# Shaping a minibinder around a loop isoleucine of thioredoxin

An isoleucine, flanked by tyrosine and glycine, gives one loop of this bacterial thioredoxin a branched hydrophobic side chain for a partner to grip. All three helices of the starting design, a 65-residue minibinder, touch it.

Target sequence: MRKIILALSLLASCALAELKWAPSYDAALAQAKKEKKKVMVMLSKEGCPACEYMSDIVFEEKMVVSEVEKSYVPVHIDVHNDFVPEGLGYIGTPTFHFLDASGKKLGRYDGGANVPTFMGVLGKYKK

Starting binder: DPDFDEMDPQEIFEYLVELGEQEGLTEEEALRILDEFLAEKGPEYEDNKEEYRDDFREFLRKKRA

Predicted structure:
Amino acid sequence: MRKIILALSLLASCALAELKWAPSYDAALAQAKKEKKKVMVMLSKEGCPACEYMSDIVFEEKMVVSEVEKSYVPVHIDVHNDFVPEGLGYIGTPTFHFLDASGKKLGRYDGGANVPTFMGVLGKYKK
Amino acid sequence: DPDFDEMDPQEIFEYLVELGEQEGLTEEEALRILDEFLAEKGPEYEDNKEEYRDDFREFLRKKRA
């Protein structure tokens, strides 16, 4: 019987980049100041189909994850279970607020978006 | 004219932007004023969506005065 040569493969597991959501709005502002980035707030709620589409489809795309994390600190807020910062108004969910590191509002996007549309939104506020 | 109960939140938001534009605002101005309005109205309109239309028209009128 011939011996099978075991190739010892030291492949570093490539950590697939999922969005690294800040633990709170205040933490997002602090991180954005430290890293010279903007803040992207996602307001959501339970049982929101468009929120699920963003989480399950759009935020699973590598180009979206890369662009968000390059230019923004993302934070997710459940409007029914979490504290919603004053001044971050919404009609429904999802609602995205874009802020600078001082908390000055740069803009917003209301509703879900497909990947091409959301990439365009991300491009508007990153500078 | 549209029934807000038949519209999702994105459609309502876009309609309100168009209301601002019909009042002579640029899109950028309408977006900024609508954002201010939503910040002042509080966290949620889900149970009273039709209030958005009349309240926003009043808000626009006050801002234009």

The isoleucine is Ile91, and the site also includes the target's charged Lys45, Lys105, Arg108 and Asp110. All structures and outcomes here are computed predictions, with no binding measured. Each trial mutates the parent, the best design so far, and is compared with it.

## Trial 1: Q10M + Y52F

Q10M + Y52F ranks far lower than the starting design. In the parent, Gln10 on helix 1 hydrogen-bonds to target Tyr109, and Tyr52 on helix 3 to the backbone of target Ile91. Both replacements lack the polar groups for such bonds, and the binder has no reliable placement, though neither mutation can be blamed alone.

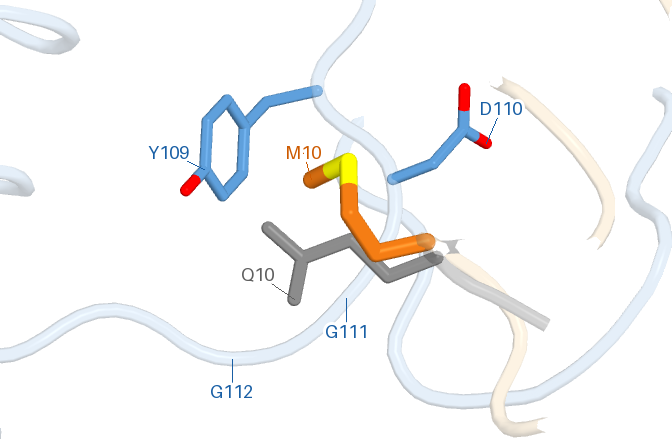
Q10M near target Tyr109 and Asp110, with the old side chain gray, the new one orange and target residues blue. Only one of the repeated predictions is pictured each time, with dashes for its possible hydrogen bonds; some don't hold up in repeat predictions, and the text doesn't count them.

## Trial 2: E46R + Y52Q

E46R + Y52Q is predicted to bind much worse. Binder Glu46, on helix 2, forms a salt bridge with target Lys45, which arginine may repel. Glutamine meanwhile removes the ring that lies against target Ile91. The new contacts are too uncertain to test either explanation.

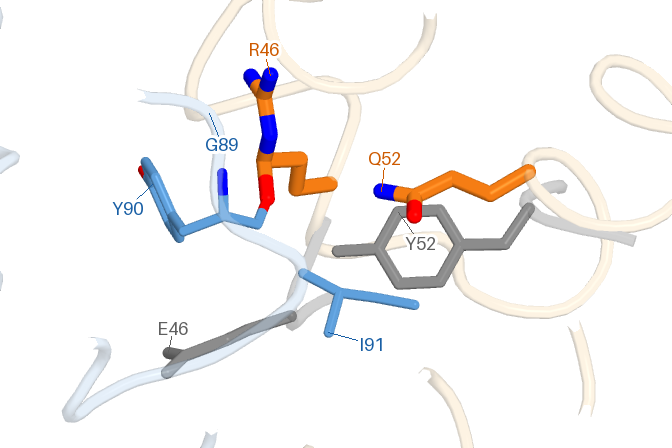
E46R + Y52Q near target Gly89, Tyr90 and Ile91, with the old binder overlaid on the new pose.

## Trial 3: L38F + P43V + Y52W

With L38F + P43V + Y52W, the design ranks far worse. On the parent's helix 2, Leu38 rests against target Gly89 and Ile91, and Pro43 against target Tyr90. Larger side chains at binder positions 38 and 52 might crowd this loop, but no dependable arrangement emerges.

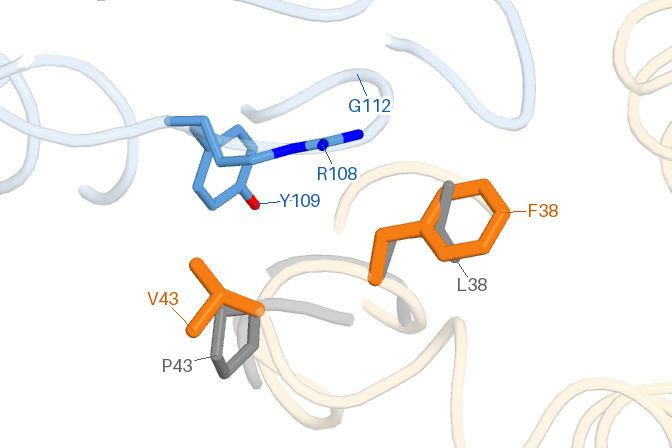
L38F + P43V near target Arg108 and Tyr109, with the old binder overlaid on the new pose.

## Trial 4: L38S + P43I

L38S + P43I ranks lower. Binder Ser38 touches target Gly89 and Tyr90 and hydrogen-bonds to Arg108, but gives up Ile91, which binder Leu34 now contacts. The new Ile43 only grazes target Tyr90. The added contacts apparently do not repay the lost packing.

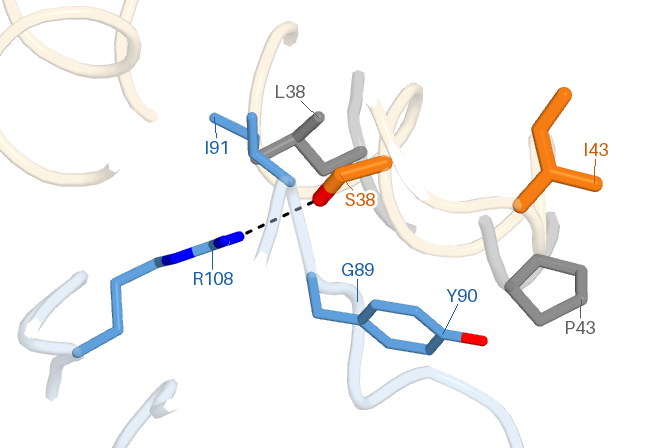
L38S + P43I beside target Gly89, Tyr90, Ile91 and Arg108.

## Trial 5: Q10N + L38D + A39S

Q10N + L38D + A39S is expected to give a weaker binder. It shortens the amide side chain that reaches target Tyr109, puts a charge where leucine meets target Ile91, and adds a hydroxyl beside target Gly87. Burying aspartate could be costly, although the binder's position is unresolved.

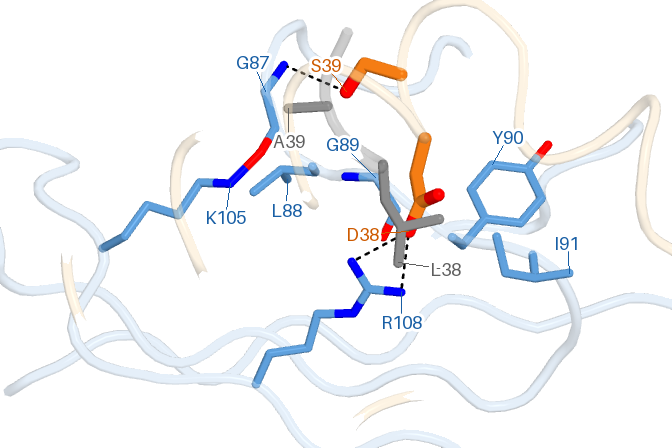
L38D + A39S with target Gly87 to Ile91, Lys105 and Arg108.

## Trial 6: L38A + E46D + Y52R

L38A + E46D + Y52R ranks much lower. Of the binder side chains meeting target Ile91, Leu38 shrinks and Tyr52 gives way to a charged residue, while aspartate has less reach toward target Lys45. Any of these could explain why the binder finds no convincing placement.

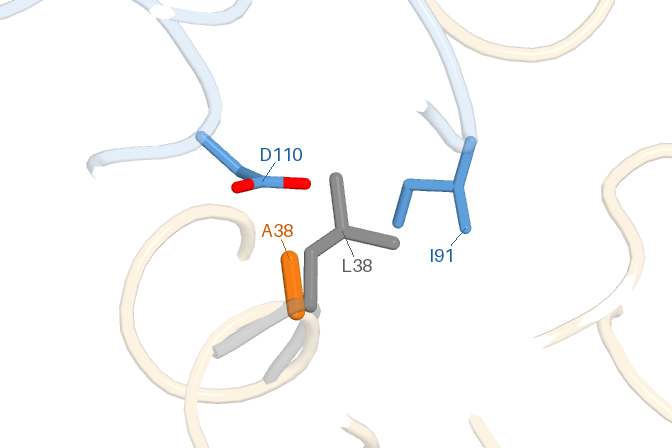
L38A near target Ile91 and Asp110, with the old binder overlaid on the new pose.

## Trial 7: D8S + P9L + E51P

D8S + P9L + E51P is predicted to bind better and becomes the parent. On binder helix 1, Pro9 touches target Ile91 and Gly92; Leu9 keeps these and also reaches Thr93, Asp110 and Gly111. Binder Lys49 settles against target Ile91 too. Binder positions 8 (loop) and 51 (helix 3) make no lasting contact before or after, so leucine's broader packing is the likeliest cause, though it is not tested alone.

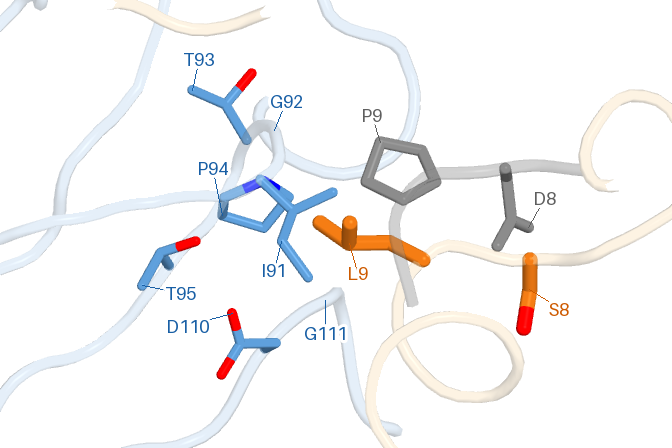
P9L + D8S with target Ile91 to Thr95, Asp110 and Gly111.

## Trial 8: Q22S + L31E

Q22S + L31E ranks about level with the parent and is not kept. Neither position, on binder helices 1 and 2 respectively, steadily touches the target in either form, which may explain the tolerance.

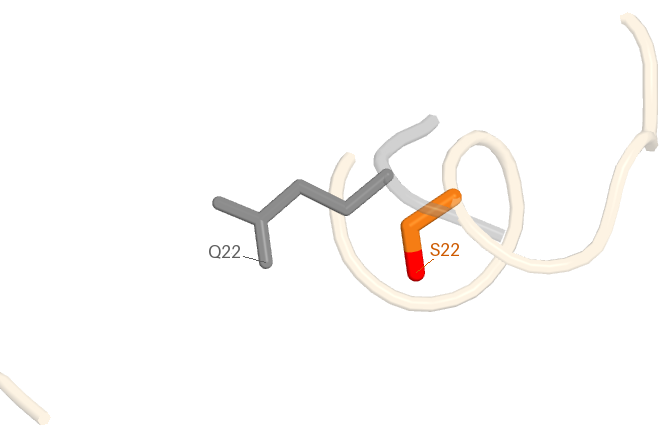
Q22S, with no target residue close enough to draw.

## Trial 9: L16W + E44H + K49E

A much weaker binder is expected from L16W + E44H + K49E. In the parent, Leu16 skims target Ile91, Lys49 lies against it, and Glu44 pairs with target Lys45 while touching Tyr90 and Gly92. Added bulk, a lost salt bridge or the charge reversal could each matter; the new interface is poorly defined.

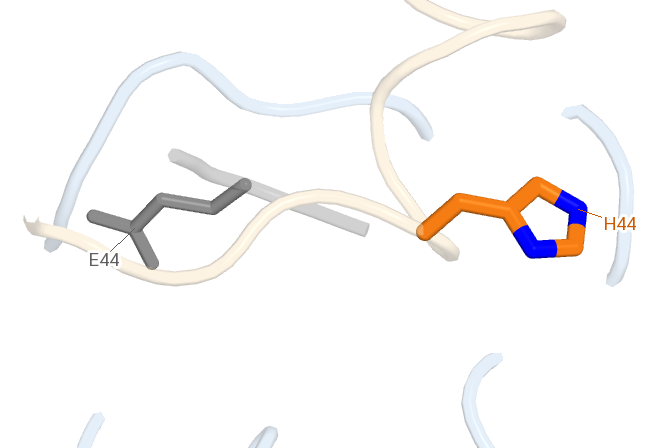
E44H, with the old binder overlaid on the new pose and no target residue close enough to draw.

## Trial 10: L9D + F13Y

L9D + F13Y ranks far worse. Binder Asp9 keeps target Ile91 and Asp110 but loses Gly92, Thr93 and Gly111. On helix 1, Tyr13 retains phenylalanine's contacts with target Ile91, Arg108 and Asp110. Lost packing and like charges plausibly outweigh a new hydrogen bond from binder Gln10 to the target Asp110 backbone, though tyrosine may also contribute.

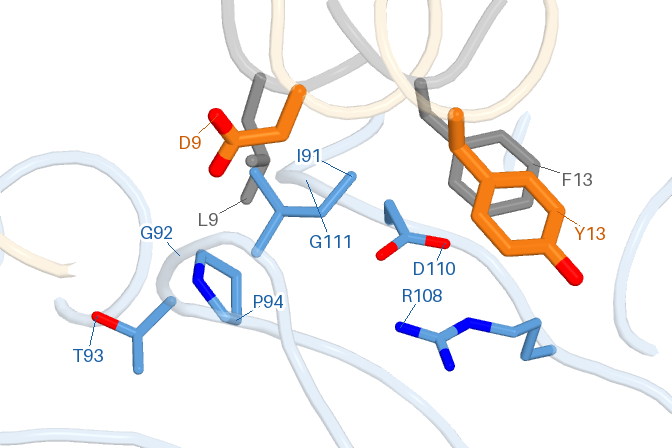
L9D + F13Y beside target Ile91 to Pro94, Arg108 and Asp110.

## Trial 11: L9I + D35E + E44D

L9I + D35E + E44D is predicted to bind far worse. The parent's Asp35, on helix 2, forms salt bridges with target Lys105 and Arg108, as its Glu44 does with target Lys45. The mutations preserve charge and hydrophobicity yet leave the placement uncertain, suggesting that length or branching matters at one or more of these positions.

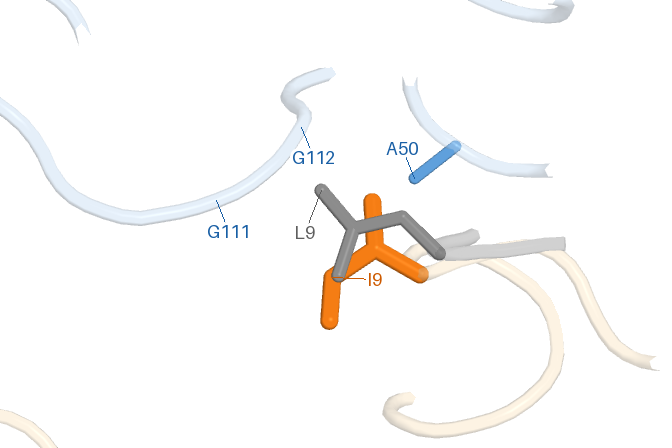
L9I near target Ala50, Gly111 and Gly112, with the old binder overlaid on the new pose.

## Trial 12: F13P + L16F + E44D

After F13P + L16F + E44D, the design ranks much lower. Proline removes the ring lying against target Ile91, Arg108 and Asp110 and may distort helix 1. The other mutations add bulk near target Ile91 and shorten a partner of target Lys45. No trustworthy contacts remain to separate these effects.

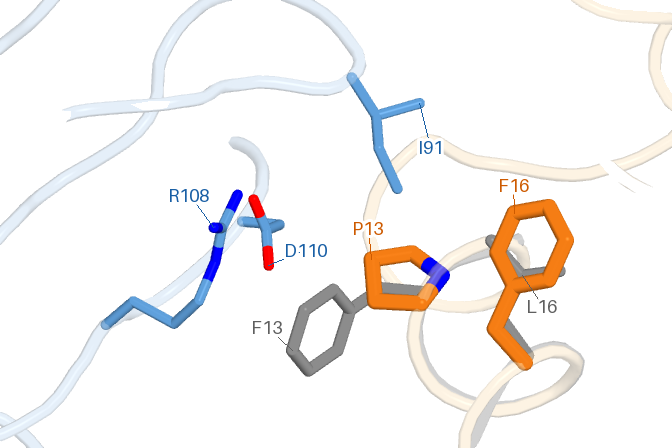
F13P + L16F with target Ile91, Arg108 and Asp110.

## Trial 13: F13Y + A39Y

F13Y + A39Y ranks far worse. Binder Ala39, on helix 2, touches only target Gly87, whereas Tyr39 spans Val84 to Gly89 and hydrogen-bonds to the Val84 backbone. Binder Tyr13 keeps phenylalanine's partners. Despite other gains, packing is lost between binder Leu9 and target Ile91, and between binder Asp35 and target Arg108, so the new contacts may come at the expense of more valuable ones.

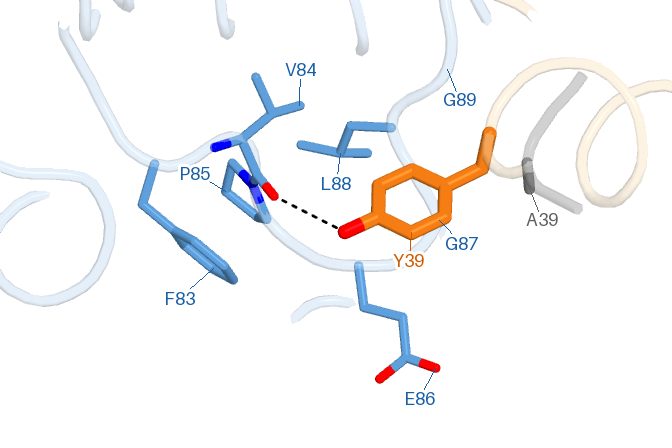
A39Y beside target Phe83 to Gly89.

## Trial 14: L9I + Q10D + K49E

Much worse binding is predicted for L9I + Q10D + K49E. The parent's broadly packed Leu9 changes branching, while acids replace its Gln10, against target Tyr109, and its Lys49, against target Ile91. Repulsion from target Asp110 is possible, but the new contacts cannot be read reliably.

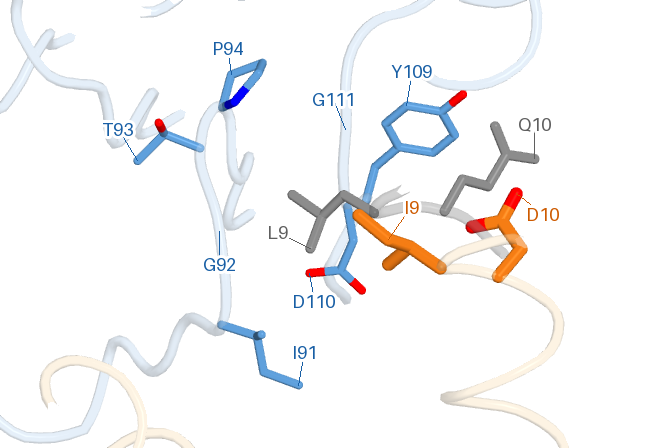
L9I + Q10D with target Ile91 to Pro94 and Tyr109 to Gly111.

## Trial 15: E6F + Y52L

E6F + Y52L ranks far higher and becomes the parent. Binder position 6, in a loop, makes no persistent contact as either residue, and Leu52 only brushes target Ile91, where tyrosine packs. Binder Leu38 trades target Gly89 for Arg108, while binder Phe13 and Asp35 lose their packing on target Ile91 and Arg108, respectively. These contacts do not explain the gain, and neither mutation is isolated. Tyr52 is nonetheless replaceable in this background.

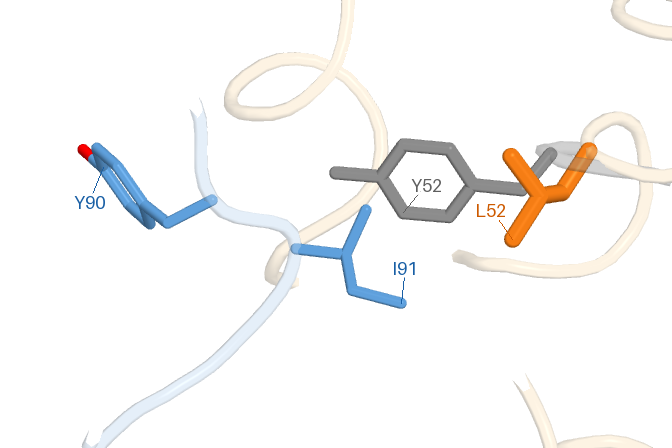
Y52L beside target Tyr90 and Ile91.

## Trial 16: L9Y + Q10L + F13M

L9Y + Q10L + F13M is expected to be a far weaker binder. Binder Tyr9 hydrogen-bonds to the backbones of target Thr93, Pro94 and Gly111 but loses leucine's packing on Asp110 and Gly111. Binder Leu10 leaves target Tyr109, Met13 leaves target Arg108, and binder Ile12, Asp35 and Leu38 also lose packing contacts. The added hydrogen bonds seem insufficient compensation.

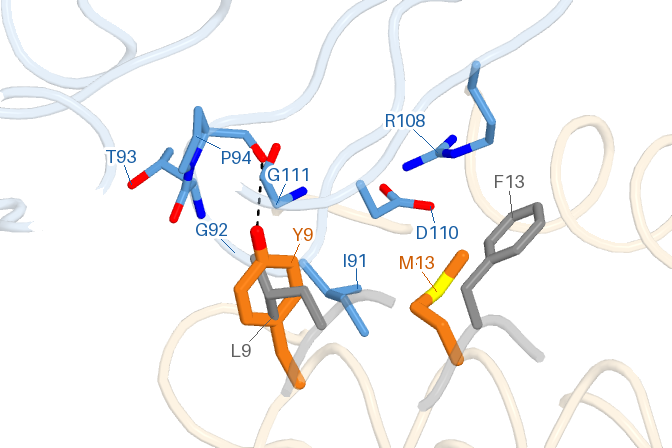
L9Y + F13M with target Ile91 to Pro94, Arg108, Asp110 and Gly111.

## The resulting design

The best design comes from trial 15, carries E6F + D8S + P9L + E51P + Y52L, and ranks far higher than the start, with a confidently predicted interface.

Final binder: DPDFDFMSLQEIFEYLVELGEQEGLTEEEALRILDEFLAEKGPEYEDNKEPLRDDFREFLRKKRA

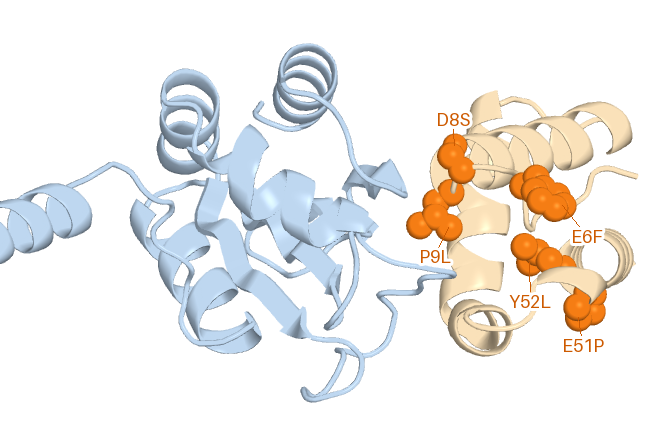
The final complex, with the target pale blue, the binder pale orange and side chains that differ from the start as orange spheres.

## What this target asks of a binder

The predictions favor leucine at binder position 9, spanning target Ile91 to Thr93, Asp110 and Gly111. Binder Ile12 and Lys49 also cover target Ile91, the lysine hydrogen-bonding to its backbone. Binder Gln10 lies against target Tyr109 and bonds backbone to backbone with Asp110. Hydrophobic Phe13 and Leu38 on the binder meet target Arg108, while its compact Ala39 and Pro43 fit target Gly87 and Tyr90. Acids complete the interface: binder Asp35 pairs with target Lys105 and Arg108, and binder Glu46 with target Lys45 and His80. The binder's Phe6 and Leu52 are favored together despite little direct contact.

Because the mutations come in groups, the cautions are tentative. The predictions disfavor designs with aspartate, isoleucine or tyrosine at binder position 9, a bulky ring at 39, or replacements for Gln10, Phe13, Leu38, Lys49 or the salt-bridging acids. They also argue against gaining hydrogen bonds at the cost of existing packing.